The surface covered by this binder had two parts: a stretch of strands mixing greasy and charged side chains, and a short helix rich in arginine. It belonged to a CheW-like domain-containing protein from Chlorobiales, and the binder was a 90-residue helical miniprotein. All structures and effects described here came from computer prediction, not measurement.

Target: MGEINLDEVNTLSSDAIKWLGNLEAEKTRSNIEAEDEAREQYIVVLVSDREIAFRVTDIEAILNVQRVSPVPGVPKYVLGICNVRGEITSVVNLHTILGLDQRRKSRRDRAAEKMVIVHGEIFSVGFLVDSVLDVIRVAEREVVKINAADGELSHIAPLSRGLYARPGEENRANDVILMDTERLLGTKELSQFQ

Starting binder: MDEETLYALDMIANDMRDQYVYVKLHEAKNGEDPPELVERLKNLYDGAEAVYEMFKDGDIDPRDALRIARALKDELTRIVNEYYREQARQ

A model of the two together, with the target as the first chain:
């Protein structure tokens, strides 16, 4: 639906009005085709000012960060361990795994933090994220591959399924990065928790 | 004082967003969500964000901002609690 001033609609020619009607019909037909496609639901989280998403089916739990117990002798990206329904799960900084810069966090920023427990086929890992933002529906045809030559996203591209542009969002830096859970958990940094 | 009000408003909005997102996540994992429920929760959360922005802009005083934001959070929480109560009966 275009943004059209109602006063201006009264001055539109018959051809312009027909064009607007055809555009709405094409949007409706496109929506019907999208409804026929398999759509996957993703939870969207914030990590270092980037929107990152995981398949809802890969999410085991979302927990408060206070439940993490530090463990001596682990790499710096490891925050510690957490008991998730009786199972010990390692908790890590997602921004470090993805090669994103960590910003200094205020009291407000820390209050929004969550641990997202993601399970793969073999094991689970907890990821510290800055906040949870939304749950979205994504069709496979809406996923665009990350350009491997994009230096900003070069470290993330092999761990992702691609990018999803939210409807109405024009800034491509705000695209949602859809993670590939098995590729992410298969990195040397994370597969050690197997 | 203004910093404490801003922090309190931010905490209210964050909690409301979390509750809204968790309902959507629960719906995504387990079944149909009624569009009216999700839309209603989003409207309440959007209201709390609007109060936060009005306060930042100096358009509302601290007492009114907190009173309105708390009322929005209380209503959202009531709806969310009833949702989970109904899900537990199924």
């Amino acid at each position: 639906m275009g943004e059209i001033n109602l006063d201006e609609v009264n001055t539109l020619s018959s051809d312009a009005i027909k064009w607007l009607g055809n555009l709405e019909a094409e949007k409706t037909r496109s929506n019907i085709e999208a409804e026929d496609e398999a759509r996957e639901q993703y939870i969207v989280v914030l990590v270092s000012d980037r929107e990152i998403a995981f398949r809802v089916t890969d999410i085991e739990a979302i927990l408060n960060v206070q439940r993490v117990s530090p463990v001596p002798g682990v790499p710096k990206y490891v925050l510690g361990i957490c008991n998730v329904r009786g199972e010990i799960t390692s908790v890590v900084n997602l921004h470090t795994i993805l090669g994103l810069d960590q910003r200094r966090k205020s009291r407000r920023d820390r209050a929004a933090e969550k641990m997202v427990i993601v399970h793969g086929e073999i094991f689970s890992v907890g990821f510290l994220v800055d906040s949870v933002l939304d749950v979205i529906r994504v069709a496979e045809r809406e996923v665009v591959k990350i350009n491997a030559a994009d230096g900003e996203l070069s470290h993330i591209a092999p761990l992702s399924r691609g990018l999803y542009a939210r409807p109405g969002e024009e800034n491509r830096a705000n695209d949602v990065i859809l993670m590939d859970t098995e590729r992410l958990l298969g990195t040397k940094e994370l597969s050690q928790f197997q | 004082m203004d910093e404490e009000t801003l922090y309190a408003l931010d905490m209210i909005a964050n909690d409301m967003r979390d509750q809204y997102v968790y309902v959507k996540l629960h719906e995504a994992k387990n079944g149909e969500d009624p569009p009216e429920l999700v839309e209603r929760l989003k409207n309440l959360y959007d209201g709390a964000e609007a109060v936060y922005e009005m306060f930042k802009d100096g358009d509302i005083d601290p007492r009114d901002a907190l009173r309105i934001a708390r009322a929005l959070k209380d209503e959202l929480t009531r709806i969310v609690n009833e949702y989970y109560r109904e899900q537990a009966r199924q």

The binder's first helix ran across both parts, with its early turns beside the target's R107 and R108 and its later ones over V132, L133, D134, V135 and V56. Each round made two changes to the parent, meaning the best design up to that point.

Once D10E and K73H were made, the predicted interaction with the target was strengthened. In the first helix, D10 had only rested against the target's R108. Glutamate, one carbon longer, kept that contact and added a salt bridge to R107. The binder also shifted, letting its E3 pair with R107 and its N14 hydrogen-bond to R108. Position 73, in the third helix, had no steady contact either way. Better engagement of the arginines plausibly explained the gain, though neither change was tested alone. Both went into the new parent.

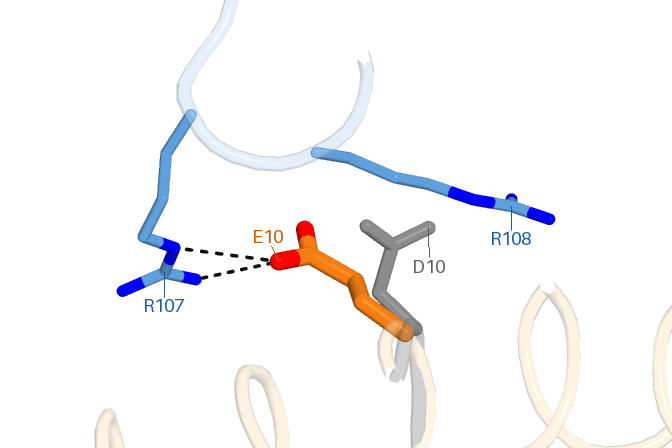
D10E beside the target's R107 and R108, with the old binder laid onto the new pose, the old side chain gray, the new one orange and target residues blue. These views use one predicted model apiece and draw its polar contacts as dashes; the text follows the consensus of the predictions, so the two can differ.

Introducing E3M and R17Y sharply lowered predicted affinity. Methionine could not replace E3's salt bridge to R107. R17, midway along the first helix, had hydrogen-bonded to the backbone of the target's V132 and leaned on L133, despite the like charge of R108 nearby. A rigid ring may have suited that spot poorly, but the variant could not be placed reliably, so its contacts were unknown.

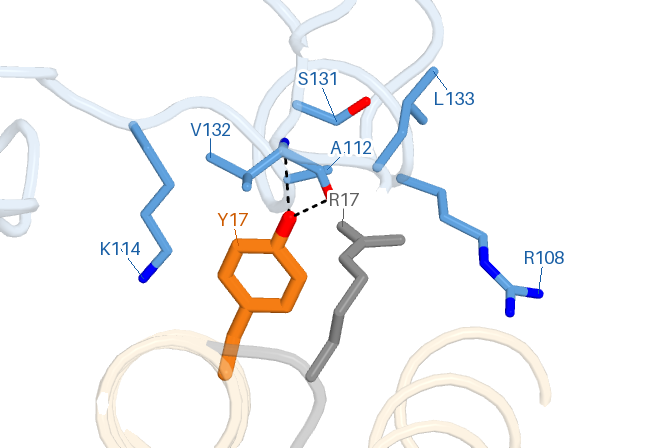
R17Y with the target's R108, V132 and L133.

E3V with R17V seemed to diminish computed affinity, and the parent stayed. V3 had no steady contact, while V17 only grazed the target's V132 and L133. Valine is short and has no side-chain hydrogen-bond donor, so losing arginine's reach to the backbone was a plausible cost both times position 17 changed.

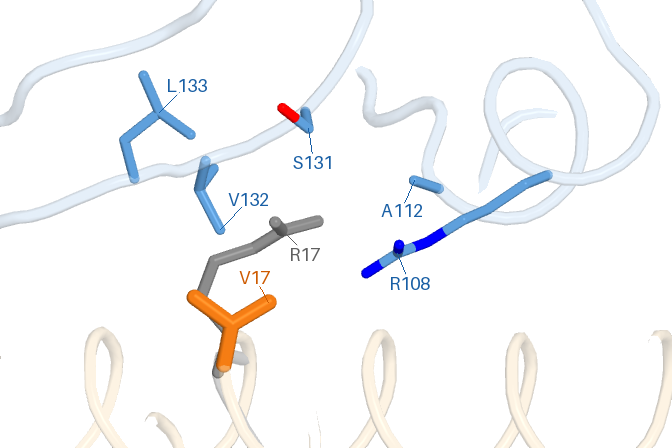
R17V with the target's V132 and L133.

My read on N14W with K24F was a probable large loss in predicted affinity. N14 had hydrogen-bonded to both the side chain and backbone of the target's R108. Farther along the helix, K24 had paired with D134 and hydrogen-bonded to the backbone of V135. The variant found no dependable binding position, perhaps because two bulky rings could not reproduce those polar links.

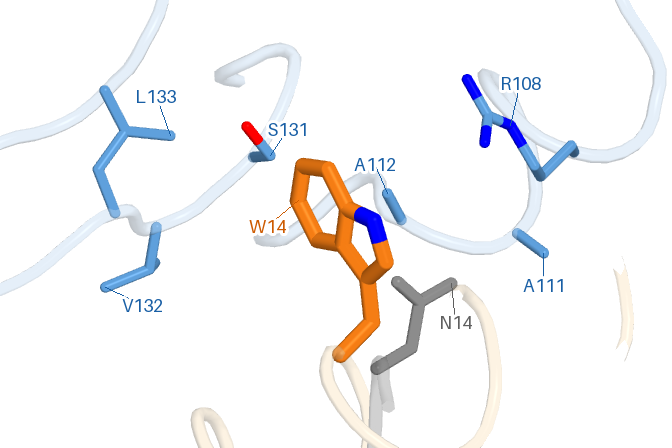
N14W with the target's R108, A111 and A112.

With L6D and E10A swapped in, the binder was predicted to bind about like the parent, which was retained. Its L6 had only brushed the target's R107, and aspartate made no steady contact. A10 still lay against R108 but gave up the bridge to R107. That suggested the bridge was dispensable, and might not by itself explain the first round's gain.

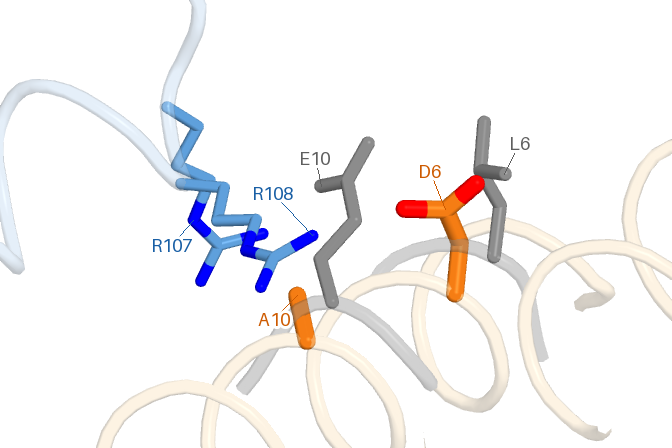
E10A and L6D near the target's R107 and R108.

Once L25M and I68S were made, the modelled interaction was preserved at the parent's level. Late in the first helix, L25 had packed against the target's V56 and I62. Flexible methionine reached I43, V56, I59 and V135 instead, while the binder's K29 lost its hydrogen bond to V56. In the third helix, serine gave up I68's faint touch on the target's D15. Broader greasy contact brought no net benefit, and neither change was kept.

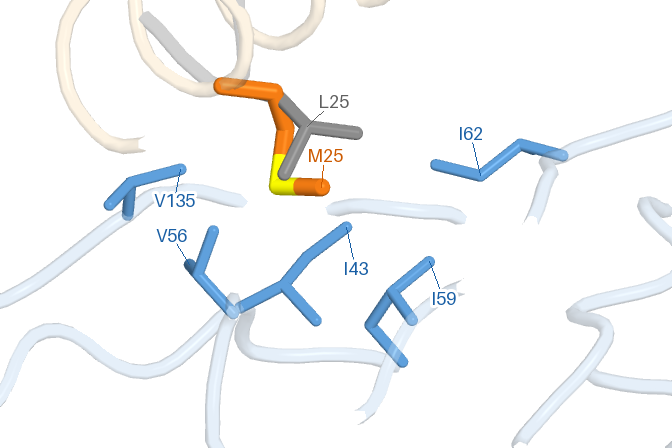
L25M among the target's I43, V56, I59, I62 and V135.

Introducing K24L and E39R lowered predicted affinity steeply. Leucine still lay against the target's D134 and V135, but without lysine's amino group it made neither the salt bridge nor the hydrogen bond. In the second helix, E39 had touched the target's K27, whereas arginine had no steady partner. The binder moved, and its E3, Y7 and M11 lost contacts with the target's helix. Packing alone appeared insufficient at position 24, though E39R may have shared the blame.

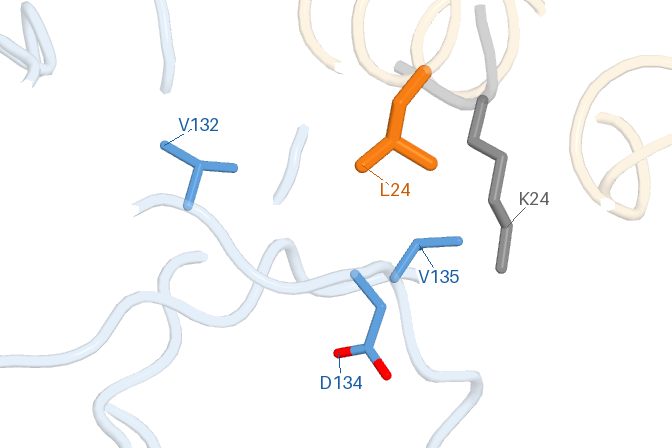
K24L beside the target's D134 and V135.

V21K with D33N seemed to diminish computed affinity greatly. V21 had nestled among the target's I43, V132, L133 and D134, a largely greasy spot where a long, charged lysine would probably be costly to bury. In the loop after the first helix, asparagine removed the charge that had paired D33 with the target's R137. No trustworthy arrangement emerged to show which mattered more.

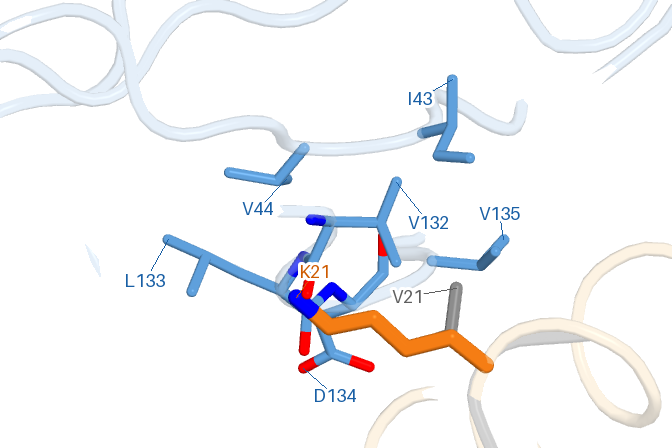
V21K laid onto the parent's pose, among the target's I43, V132, L133 and D134.

I read A28Q with A50M as a likely large drop in predicted affinity. Near the end of the first helix, A28 had fitted against the target's Q41 and V56. Glutamine touched Q41 and V135 instead, while position 50, in the second helix, stayed against the target's W19. The binder shifted, its V21 leaving I43 and its K29 losing the hydrogen bond to V56. The extra bulk may have disturbed a close fit.

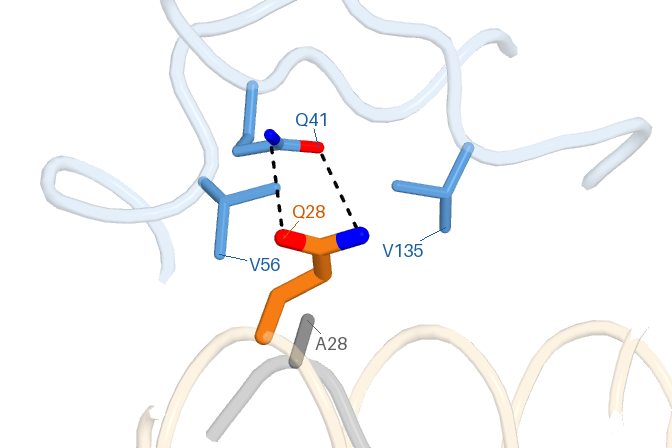
A28Q with the target's Q41, V56 and V135.

Swapping in E3D and L6F left the binder with about the parent's expected affinity, so neither was adopted. The shorter aspartate lost E3's bridge and only skimmed the target's R107, and phenylalanine stayed as marginal there as leucine had been. This tolerance suggested that R17, more than E3, lay behind the losses when those two changed together.

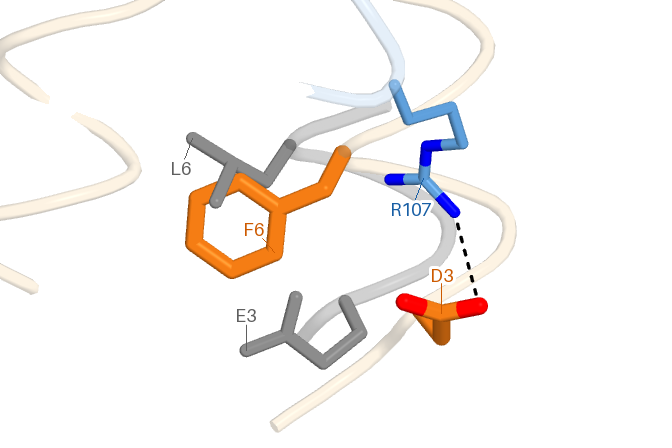
E3D and L6F beside the target's R107.

Once K24E and D33M were made, the predicted interaction was severely undermined. E24 still hydrogen-bonded to the backbone of the target's V135, but set a negative charge beside D134, where lysine had formed a salt bridge. Methionine lost D33's bridge to R137, and the binder's R17, V21 and K29 each shed a contact. The two broken charge pairs were the likeliest cause.

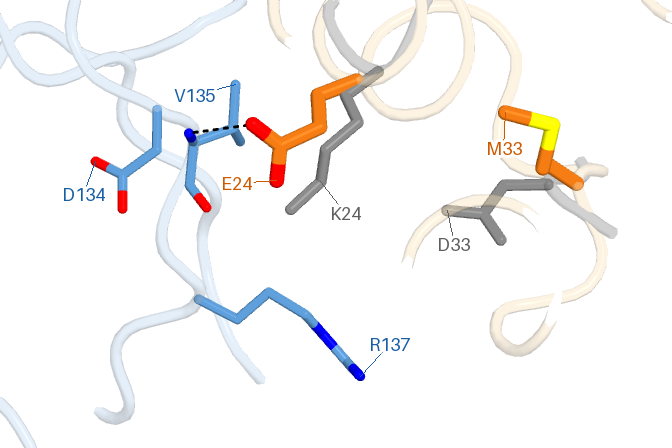
K24E and D33M with the target's D134, V135 and R137.

Introducing L25M and K29R kept predicted affinity about level, and the parent stood. Methionine again spread over the target's I43, V56, I59 and V135. At the end of the first helix, K29 had packed on V56 and I59 and hydrogen-bonded to both backbones. Arginine kept only the bond to I59, so this corner seemed to accept some rearrangement.

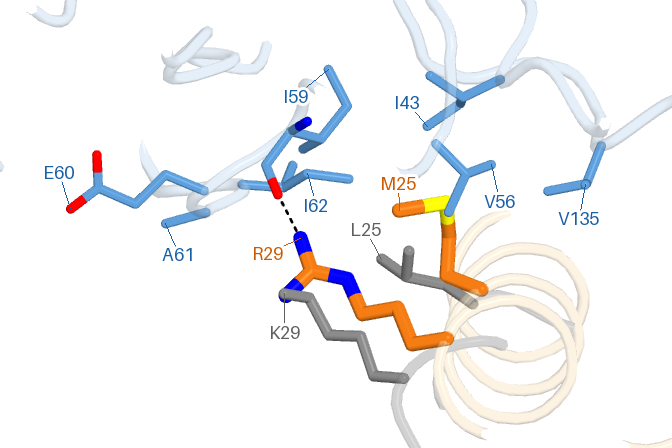
L25M and K29R with the target's I43, V56, I59 and V135.

V21W with D33S seemed to cut computed affinity drastically. Tryptophan is greasy, but was probably too large for valine's place against the target's I43, V132 and L133, and serine had no charge to offer R137. The complex could not be modelled with confidence, leaving both explanations as inferences.

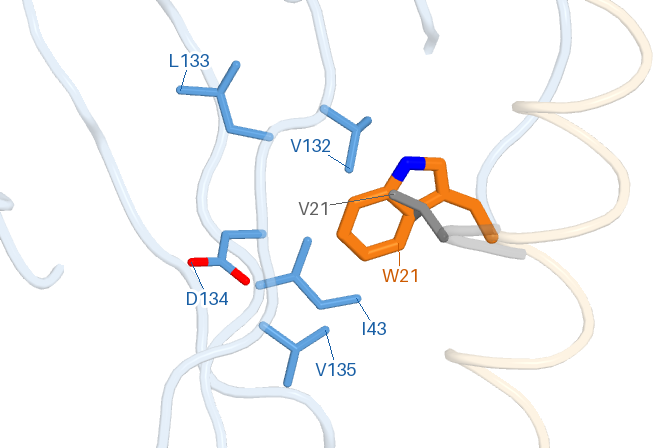
V21W among the target's I43, V132, L133 and D134.

My reading of P34D with I68E was a probable gain in predicted affinity. Neither new residue, in the loop or the third helix, touched the target steadily, and the old ones had offered only I68's slight contact with the target's D15. The binder shifted and its N14 stopped packing on R108, though the hydrogen bonds remained. The contacts did not explain the gain. Both changes were carried into the new parent.

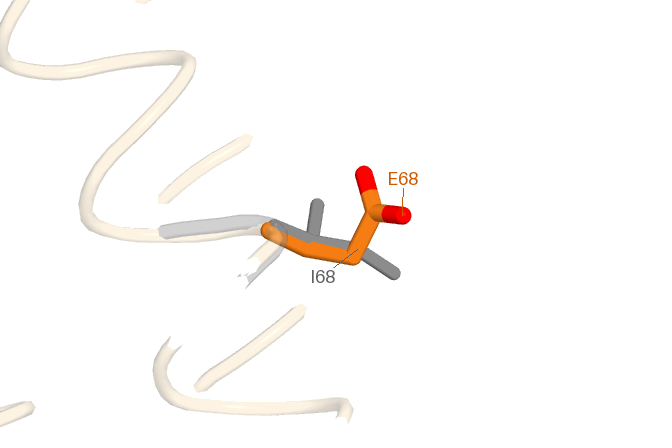
I68E with the old binder laid onto the new pose, and no target residue close enough to draw.

Swapping in Y7D and L25S produced a much weaker predicted binder. Early in the first helix, Y7 had packed against the target's R107, while aspartate paired with R108 instead. Small, polar serine left V56 and touched the target's L6. The binder's E3 and M11 also lost their partners. One new salt bridge apparently could not make up for removing two large packing side chains.

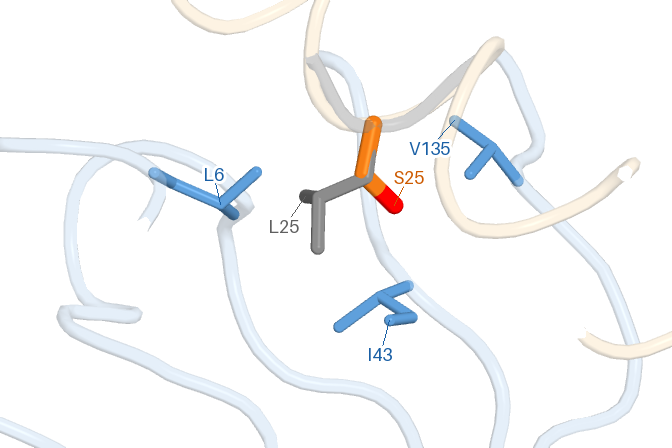
L25S with the old binder laid onto the new pose, near the target's L6, I43 and V135.

Once M11F and R89K were made, the modelled interaction stayed much as in the parent, which was kept. In the first helix, M11 had rested on the target's A111, whereas phenylalanine only brushed the target's N10. Position 89, at the end of the third helix, had no steady contact in either form. The A111 contact therefore looked nonessential.

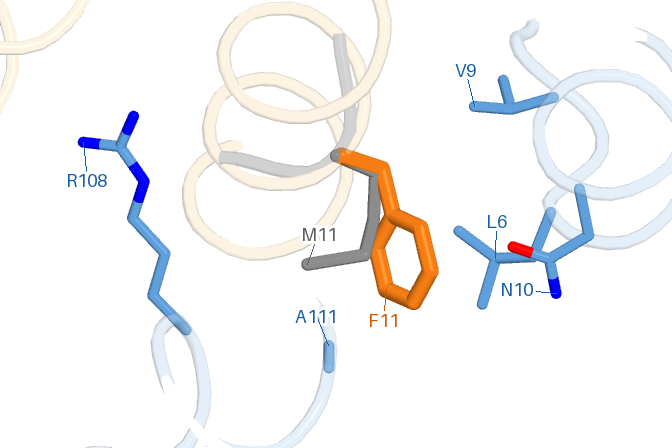
M11F with the target's N10 and A111.

The best design overall carried D10E, K73H, P34D and I68E. It had a confidently modelled interface and was predicted to bind far better than the start.

Final binder: MDEETLYALEMIANDMRDQYVYVKLHEAKNGEDDPELVERLKNLYDGAEAVYEMFKDGDIDPRDALREARALHDELTRIVNEYYREQARQ

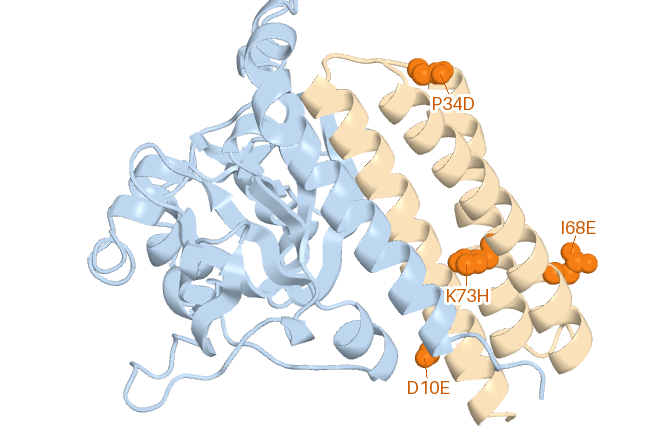
The whole final complex, with the target pale blue, the binder pale orange and side chains that differ from the start as orange spheres.

Because changes came in pairs, the lessons for single positions were inferences. Against the target's strands, the predictions favored a compact greasy residue at binder position 21, leucine or methionine at 25, and a small residue at 28. Around these they favored matched polar partners: R17 for the V132 backbone, K24 for D134 and V135, lysine or arginine at 29 for the I59 backbone, and D33 for R137.

At the target's R107 and R108, the predictions favored keeping the binder's Y7 for packing and N14 for hydrogen bonds, while positions 3, 6, 10 and 11 were more forgiving. They argued against bulky rings at 14, 17, 21 and 24, a charge at 21, a small polar residue at 25, and losing the positive charge that faced D134.